# Side-chain swaps in a nanobody against an Hsp90 activator homologue

The target was the Activator of Hsp90 ATPase homologue 1/2-like C-terminal domain-containing protein from Actinomycetes.

Target sequence: MTAEQNRNRHLSAVPRDESESNPLDDAVMAEVTVRCPAPETFALFLDALADWWPLKDYSMAPGEVVDVEVDRRPGGAITEIRRDGSRARWGTLLTWEPPHRFAMDWHVTPGLEQTVITVTFKAVSPQVTKVSLVHSGWQGIDPARLGMQLGYTQGWTAILRCFTRSLESED

Starting nanobody, numbered sequentially along the chain: QVQLQESGGGLVQAGGSLRLSCAASGSTIDFDYYTWYRQAPGKQREWVATMTSDGTTRYASSVEGRFTLSRDNAKNTVYLQMNSLKPEDTAVYYCNLGRFMTEYWGQGTQVTVSS

Modelled complex:
């Protein structure tokens, strides 16, 4: 009996109107398109991370984070820095291929350390970039954590919208 | 930040019903999701059910068809209706509010199902 057969049989046994035919995926995806050249989009995504990322609500220590540092190299850490000087690692860069893509592991949430976030910057035209985020590796995650996959779908979408809005803002 | 208060636990005979409540106070946002976990003595904490802010629900196979999540937005409260209870459902039930990169836990409420 395959995992797909189990998921389909499992979902059909739950008398709900929503999502019964749409089982949890092995990956979470989110995507935005921005009016900005791809190399600049890549650079702004990381250079301005602390400015556009909604750190007050979305961090390991909400309300306490004042900065995020990115060590831009393979093996480099992405680290939040808090008002009291303490630090916490979001993850470590696994792939560093500017201006096209980077990937990192995810140490923010206990139990997701084997998951990987890959962000890709593809030019649709010289002035328009598609930013795609794939959070993969949910296979083999403790079943107690699979429920949060739904929240991550919504969360990554919201995060990328914050990035889009930062590119549309004036100083 | 966010504080969670569980209630509704207690002692019930097998086949009975209970409704657990999780009331959230403090700052809330559009992407919050609520998860119920439970932990029986000497066992690892296990996932029971999740509701996202859009009302999408998922259940562990052990409780499907017996447990139902619902929400009262006016009271900022999520409910777990537990029907056809079994002795195996005996546990401390915890409410968890997940915010993308962080989570908040309630204190837990005891559910005891006698045979």
């Amino acid at each position: 009996m395959t995992a797909e057969q189990n998921r389909n049989r499992h979902l059909s046994a739950v008398p709900r109107d929503e999502s019964e035919s749409n089982p949890l995926d092995d990956a979470v995806m989110a995507e935005v398109t921005v009016r900005c050249p791809a190399p600049e989009t890549f650079a702004l995504f990381l250079d301005a991370l602390a400015d556009w990322w909604p750190l007050k609500d979305y961090s390991m220590a909400p309300g306490e984070v004042v900065d995020v540092e990115v060590d831009r190299r393979p093996g480099g850490a992405i680290t939040e820095i808090r008002r009291d000087g303490s630090r916490a690692r979001w993850g470590t860069l696994l792939t560093w291929e500017p201006p096209h893509r980077f990937a990192m592991d995810w140490h923010v949430t206990p139990g997701l350390e084997q998951t990987v976030i890959t962000v890709t910057f593809k030019a649709v035209s010289p002035q328009v970039t598609k930013v795609s985020l794939v959070h993969s590796g949910w296979q083999g995650i403790d079943p107690a954590r699979l429920g949060m996959q739904l929240g991550y779908t919504q969360g990554w979408t919201a995060i990328l919208r914050c990035f889009t809005r930062s590119l549309e803002s004036e100083d | 930040q966010v504080q969670l208060q569980e209630s509704g636990g207690g002692l019930v005979q097998a086949g009975g019903s209970l409704r657990l409540s999780c009331a959230a106070s403090g700052s809330t946002i559009d992407f919050d999701y609520y998860t119920w976990y439970r932990q029986a003595p000497g066992k690892q904490r296990e996932w029971v059910a999740t509701m996202t802010s859009d009302g999408t629900t998922r259940y562990a196979s052990s409780v499907e068809g017996r447990f139902t999540l619902s929400r009262d937005n006016a009271k900022n409260t999520v409910y777990l209706q537990m029907n056809s209870l079994k002795p195996e459902d005996t546990a401390v039930y915890y409410c968890n509010l997940g915010r993308f990169m962080t989570e908040y836990w309630g204190q837990g409420t005891q559910v005891t199902v006698s045979s």

All structures and binding effects described here were computed, not measured.

## 1. Phe100→Asn

The Phe100→Asn variant looked like a large improvement in predicted binding over the starting design. In the binder's CDR3, phenylalanine had rested among the target's Trp53, Tyr58, Tyr152, Gly155, Trp156 and Ile159. Asparagine touched less of this patch but hydrogen-bonded to the Tyr152 backbone, while its own backbone bonded to Tyr152 and Thr109. The binder's Arg99 also gained a salt bridge to the target's Asp57. Well-placed polar bonds may have outweighed the lost hydrophobic surface. This variant became the reference.

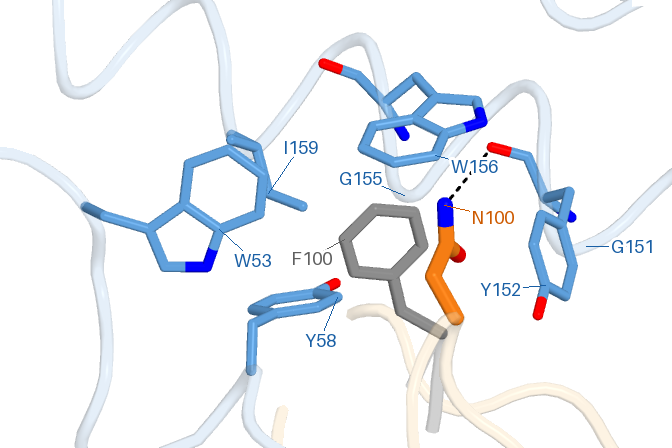
Phe100→Asn near the target's Tyr58, Tyr152 and Trp156, with the old side chain gray, the new one orange and target residues blue. In every panel, a dashed line is a polar contact in that particular model; a bond that most other predictions lack is treated as absent in the text.

## 2. Asp54→Thr/Asn100→Phe

Introducing Asp54→Thr/Asn100→Phe brought a steep decline in predicted binding. In CDR2, threonine only grazed the target's Gln154, to which aspartate had hydrogen-bonded. Phenylalanine regained the target's Trp156 and Ile159 but had no side-chain group able to bond to the Tyr152 backbone, and the Arg99 salt bridge disappeared. Either swap could have contributed, and neither was kept.

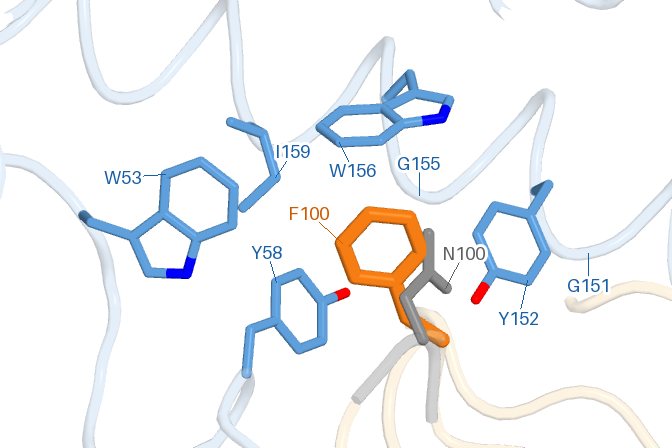
Asn100→Phe beside the target's Tyr58, Tyr152, Trp156 and Ile159.

## 3. Ile29→Leu/Arg99→Asn

Modeled next was Ile29→Leu/Arg99→Asn, which appeared to enhance binding. In CDR1, leucine lost isoleucine's contact with the target's Asp57 and Tyr58. In CDR3, Asn99 stayed against Tyr58 and replaced the salt bridge with a hydrogen bond to the Asp57 backbone. The binder's Asp32 also gained a hydrogen bond to Tyr58. A shorter polar residue may have fitted this target loop better, though the swaps could not be judged separately. Both entered the reference.

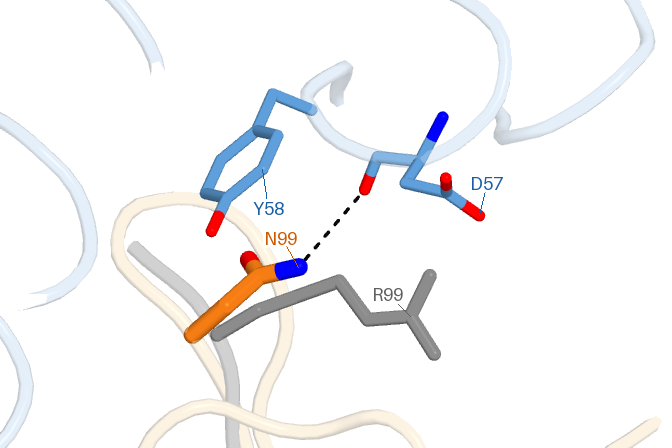
Arg99→Asn beside the target's Asp57 and Tyr58.

## 4. Met101→Leu

Honestly, Met101→Leu looked like a wash in the predictions. Both side chains sat in the same largely aromatic pocket, formed by the target's Trp53, Tyr58, Ser59, Trp90, Trp106 and Val108. The pocket apparently accepted either medium-sized hydrophobic residue. The reference kept methionine.

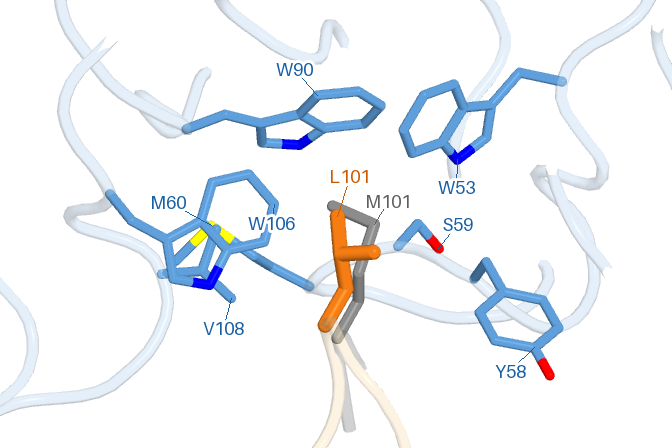
Met101→Leu among the target's Trp53, Tyr58, Trp90, Trp106 and Val108.

## 5. Asp32→Glu

Introducing Asp32→Glu gave no real shift in predicted binding. The longer CDR1 side chain preserved the hydrogen bond to the target's Tyr58 and the contacts with Gly151 and Gln154, and also reached Gly155. Small gains and losses occurred elsewhere. Either acid seemed able to serve Tyr58, and aspartate stayed.

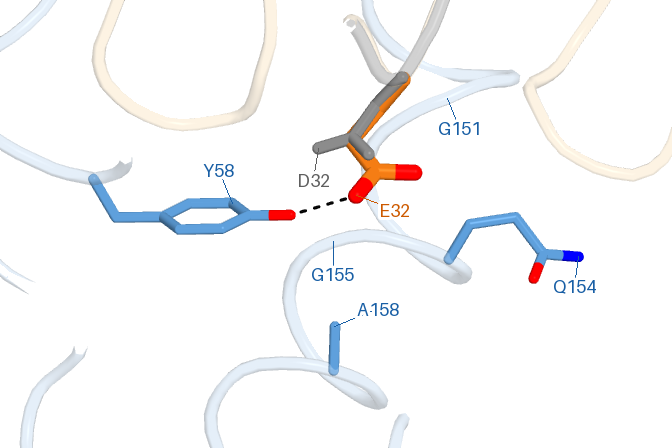
Asp32→Glu near the target's Tyr58, Gly151, Gln154 and Gly155.

## 6. Tyr33→His

The Tyr33→His swap appeared to leave modeled binding essentially unaffected. Tyrosine in CDR1 had lain along a target helix at Gly147, Met148 and Gly151. Glycines leave room for a flat ring to approach the backbone, and histidine's smaller ring perhaps sufficed even without reaching Gly151. Tyrosine was retained.

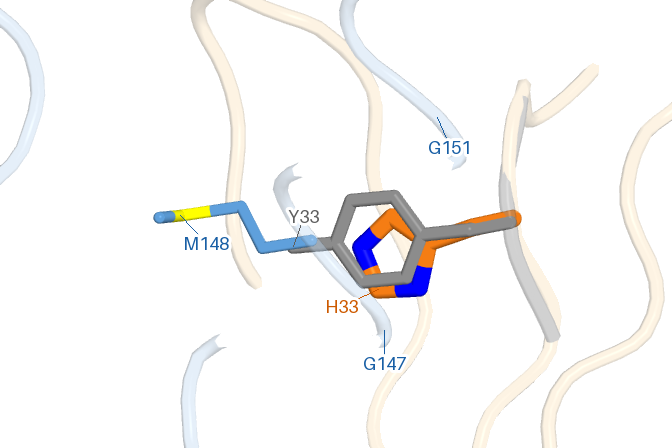
Tyr33→His against the target's Gly147, Met148 and Gly151.

## 7. Thr50→Tyr

The Thr50→Tyr variant looked about level with the reference in predicted binding. Threonine in CDR2 had touched the target's Gly147 and Leu150, and tyrosine extended to Leu146. However, the binder's Trp47 lost Leu146 and its Arg58 lost Leu150, so the ring may have largely taken over its neighbors' contacts. The swap was not carried forward.

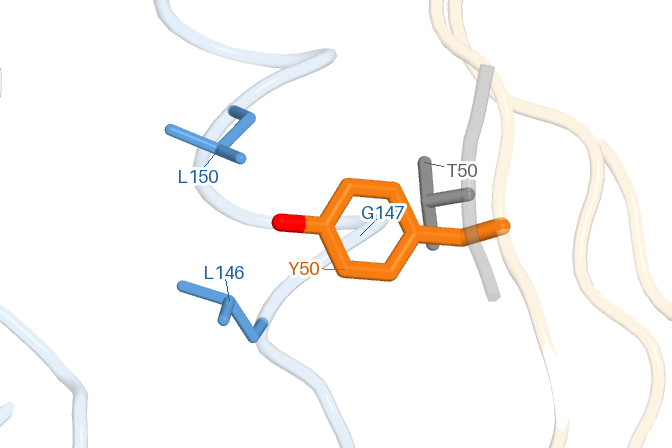
Thr50→Tyr beside the target's Leu146, Gly147 and Leu150.

## 8. Asn99→Arg/Asn100→Phe

With Asn99→Arg/Asn100→Phe came a decline in predicted binding. Arginine touched the target's Asp57 and Tyr58, but lost the backbone hydrogen bond and formed no salt bridge. Phenylalanine spread to the target's Tyr58, Trp106 and Ile159 and made a backbone bond to Thr109, while losing the bonds with Tyr152. Together, the bulkier residues seemed a poor trade, and both asparagines stayed.

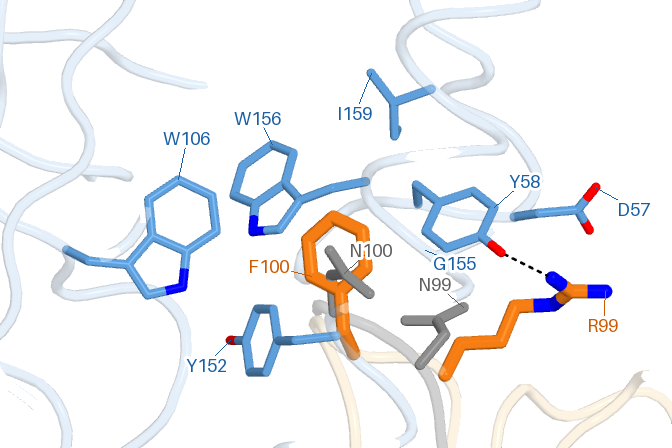
Asn99→Arg/Asn100→Phe near the target's Asp57, Tyr58, Trp106 and Tyr152.

## 9. Thr50→Phe

Modeled in this case was Thr50→Phe, and it appeared to strengthen binding. The ring added the target's Leu146 to threonine's contacts with Gly147 and Leu150. The binder's framework Tyr37 gained a hydrogen bond to the target's Arg145, and Leu29 settled against the target's Asp57 and Pro62. Tyrosine had covered the same patch without benefit, perhaps because its hydroxyl was awkward there, though the ring's contacts did not explain the difference. Phe50 joined the reference.

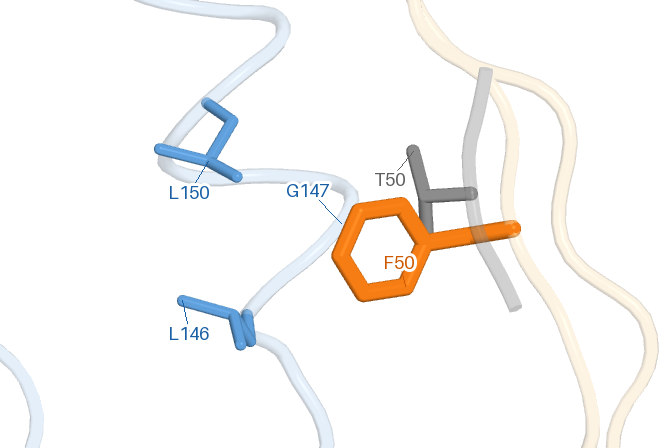
Thr50→Phe against the target's Leu146, Gly147 and Leu150.

## 10. Thr52→Gln

Honestly, Thr52→Gln looked like a long step backward in predicted binding. Compact threonine in CDR2 had rested on the target's Leu150, whereas glutamine only brushed Leu150 and Gln154. The binder's Tyr37 and Leu29 also lost their newly gained interactions. A long polar side chain probably fitted poorly against this helix. Threonine stayed.

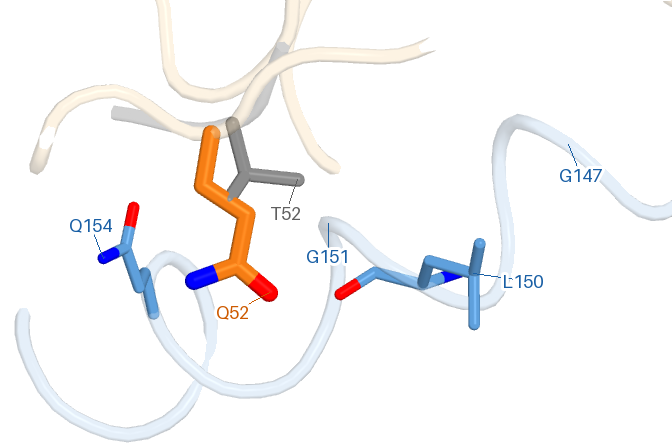
Thr52→Gln near the target's Leu150 and Gln154.

## 11. Tyr104→Val

Introducing Tyr104→Val left predicted binding about where it had been. This CDR3 tyrosine had only skimmed the target's Pro62, and valine made no lasting contact. The position seemed too peripheral to matter much, and the reference was unchanged.

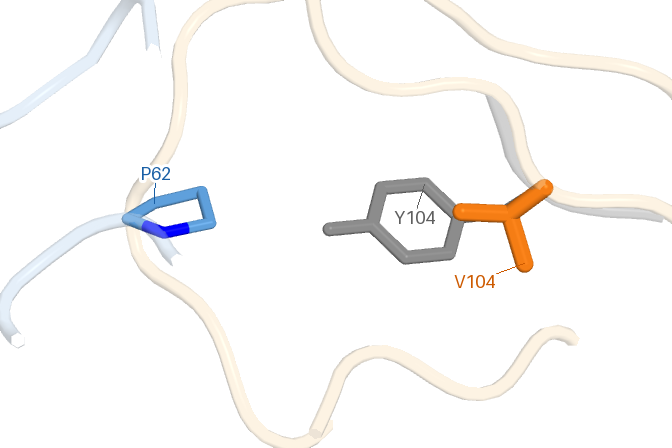
Tyr104→Val near the target's Pro62.

## 12. Phe50→Pro

The Phe50→Pro swap appeared to impair modeled binding. Proline still met the target's Leu146 and Gly147 but no longer reached Leu150, and the binder's Tyr37 lost its bond to Arg145. Reduced coverage of the helix, and possibly proline's constraint on the binder's backbone, could account for the drop. Phenylalanine was kept.

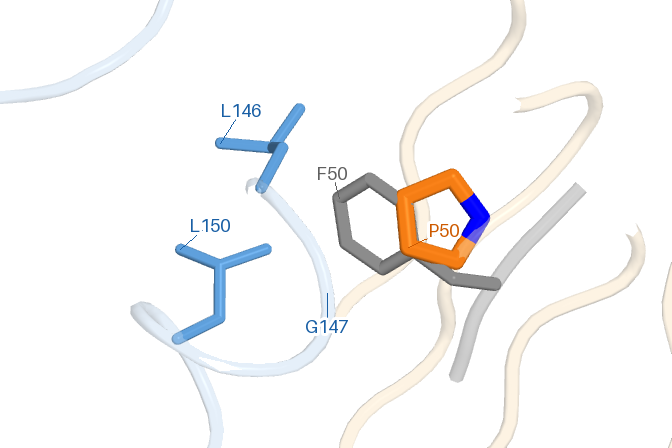
Phe50→Pro beside the target's Leu146, Gly147 and Leu150.

## 13. Asn100→Gln/Tyr104→Ile

The Asn100→Gln/Tyr104→Ile variant looked like a step backward in the predictions. Glutamine preserved asparagine's contacts, including the hydrogen bonds with the target's Tyr152, while isoleucine lost a faint touch on Pro62. These contacts did not explain the decline. Since valine had been tolerated at 104, glutamine's extra length was a plausible but unproven cause. Neither swap was kept.

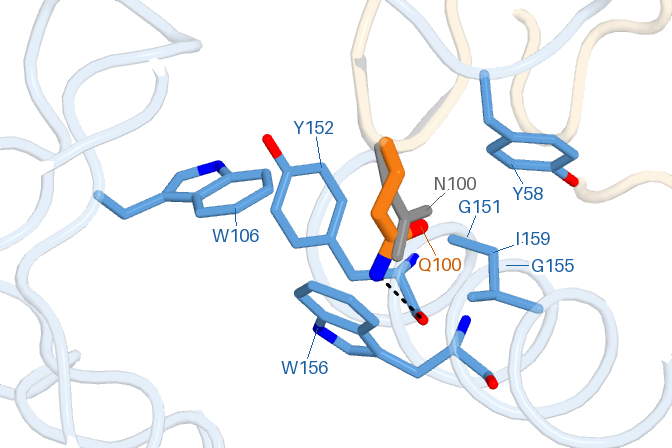
Asn100→Gln near the target's Tyr58, Tyr152, Gly155 and Trp156.

## 14. Thr102→Asn

Introducing Thr102→Asn produced little change in predicted binding. This CDR3 position kept its contact with the target's Pro62 and added hydrogen bonds to the Asp57 and Ser59 backbones. Meanwhile, the binder's framework Trp47 and Ser61 lost contact with the target's Glu20 and Asp17. New hydrogen bonds need not bring a net gain, since they often replace bonds to water. Threonine remained.

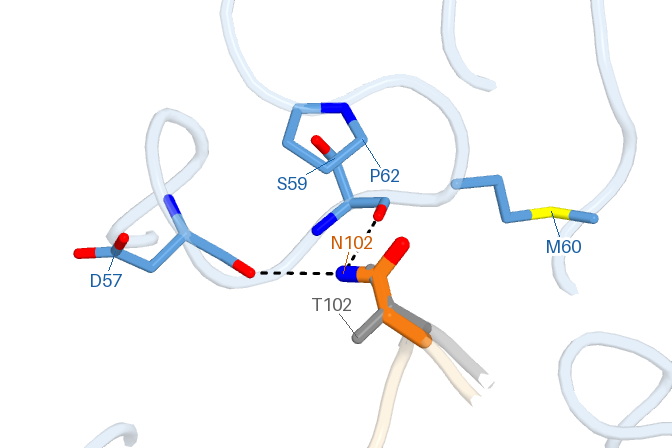
Thr102→Asn near the target's Asp57, Ser59 and Pro62.

## 15. Asn100→Phe/Thr102→Ser

Modeled here was Asn100→Phe/Thr102→Ser, which appeared to impair binding severely. Serine kept threonine's contact with the target's Pro62. Phenylalanine added Trp106 and Ile159 but again gave up the side-chain bond to the Tyr152 backbone, and the binder's Asp32 and Tyr33 lost some contact with the target helix. The large ring was the likelier cause, given the first variant's result. Both swaps were dropped.

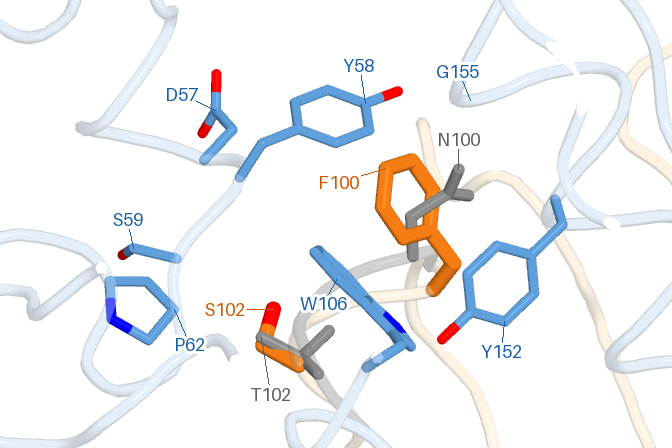
Asn100→Phe/Thr102→Ser near the target's Tyr58, Pro62, Trp106 and Tyr152.

## 16. Asp32→Tyr/Glu103→Ile

The Asp32→Tyr/Glu103→Ile variant looked like a major setback for predicted binding. Tyr32 touched the target's Asp57 but lost aspartate's bond to Tyr58 and its contacts with Gly151 and Gln154. In CDR3, isoleucine could not replace glutamate's salt bridge to the target's Arg145, and only grazed Thr109 and Met148. The binder also shifted on the target, perhaps because both acidic anchors went at once. The reference kept them.

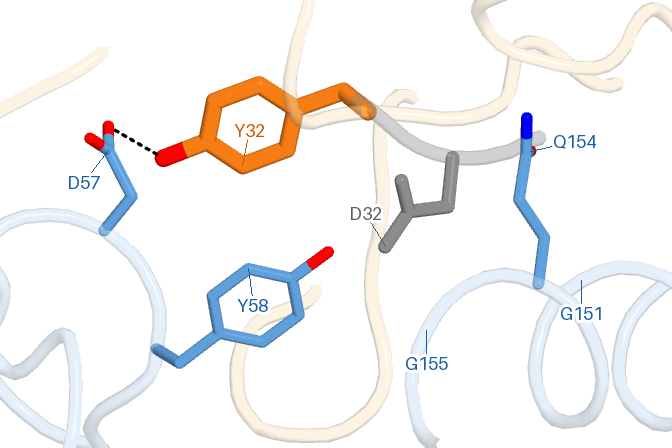
Asp32→Tyr near the target's Asp57, Tyr58, Gly151 and Gln154.

## 17. Phe50→Val/Met101→Leu

Introducing Phe50→Val/Met101→Leu lowered predicted binding. Valine touched only the target's Gly147, losing Leu146 and Leu150, while leucine matched methionine's pocket contacts. Because Met101→Leu alone had been neutral, the smaller residue at 50 was the probable cause. Neither swap was adopted.

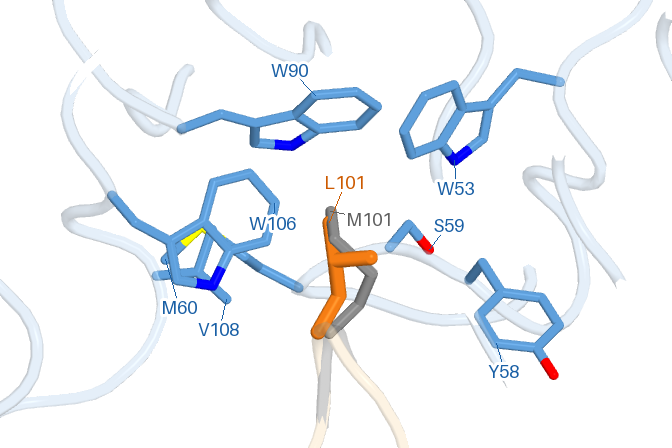
Met101→Leu among the target's Tyr58, Trp90, Trp106 and Val108.

## 18. Phe50→Leu/Asn100→Ser

The Phe50→Leu/Asn100→Ser pair appeared to weaken modeled binding sharply. Leucine still reached the target's Leu146, Gly147 and Leu150, although the binder's Tyr37 lost its bond to Arg145. Serine kept a backbone bond to the target's Tyr152 but lost the side-chain bond and the contacts with Tyr58, Gly155 and Trp156. It may have been too short, though its share of the decline could not be isolated. The reference stood.

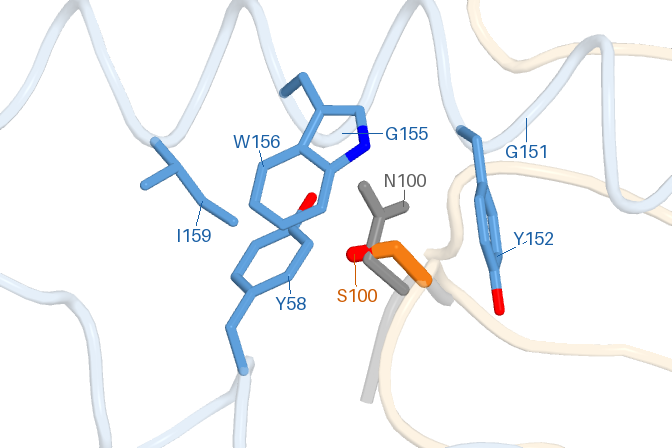
Asn100→Ser near the target's Tyr58, Tyr152, Gly155 and Trp156.

## What the predictions favored

The best design was variant 9, carrying Ile29→Leu/Thr50→Phe/Arg99→Asn/Phe100→Asn. It had a confidently modeled interface and far better predicted binding than the starting nanobody.

Final sequence: QVQLQESGGGLVQAGGSLRLSCAASGSTLDFDYYTWYRQAPGKQREWVAFMTSDGTTRYASSVEGRFTLSRDNAKNTVYLQMNSLKPEDTAVYYCNLGNNMTEYWGQGTQVTVSS

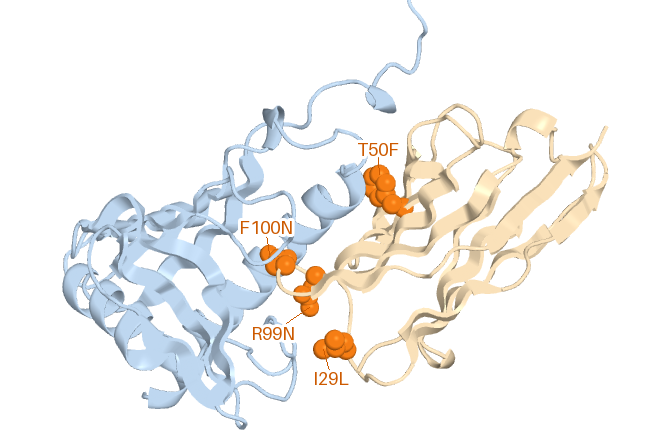
The final complex, with the target pale blue, the binder pale orange and side chains that differ from the start as orange spheres.

In CDR3, the predictions favored asparagine at 100, bonded to the target's Tyr152 backbone, and a medium-sized hydrophobic residue, methionine or leucine, at 101 in the pocket lined by Trp90 and Trp106. Asn99, bonded to the target's Asp57 backbone, was favored too, though it arrived together with Leu29.

Along the target helix from Leu146 to Gly151, they favored phenylalanine at binder position 50, compact threonine at 52 and a flat ring at 33. Acids at binder positions 32, 54 and 103 engaged the target's Tyr58, Gln154 and Arg145, respectively, although their importance was inferred from paired swaps. Positions 102 and 104 tolerated the single swaps tried.

The predictions argued against glutamine at 52, proline or valine at 50, and removing the acids at 32 and 103 together. Every variant that replaced Asn100 also fared worse, each alongside another swap. Above all, they disfavored phenylalanine at 100, where a small amide able to reach the target's backbone did better than a ring that touched more of its surface.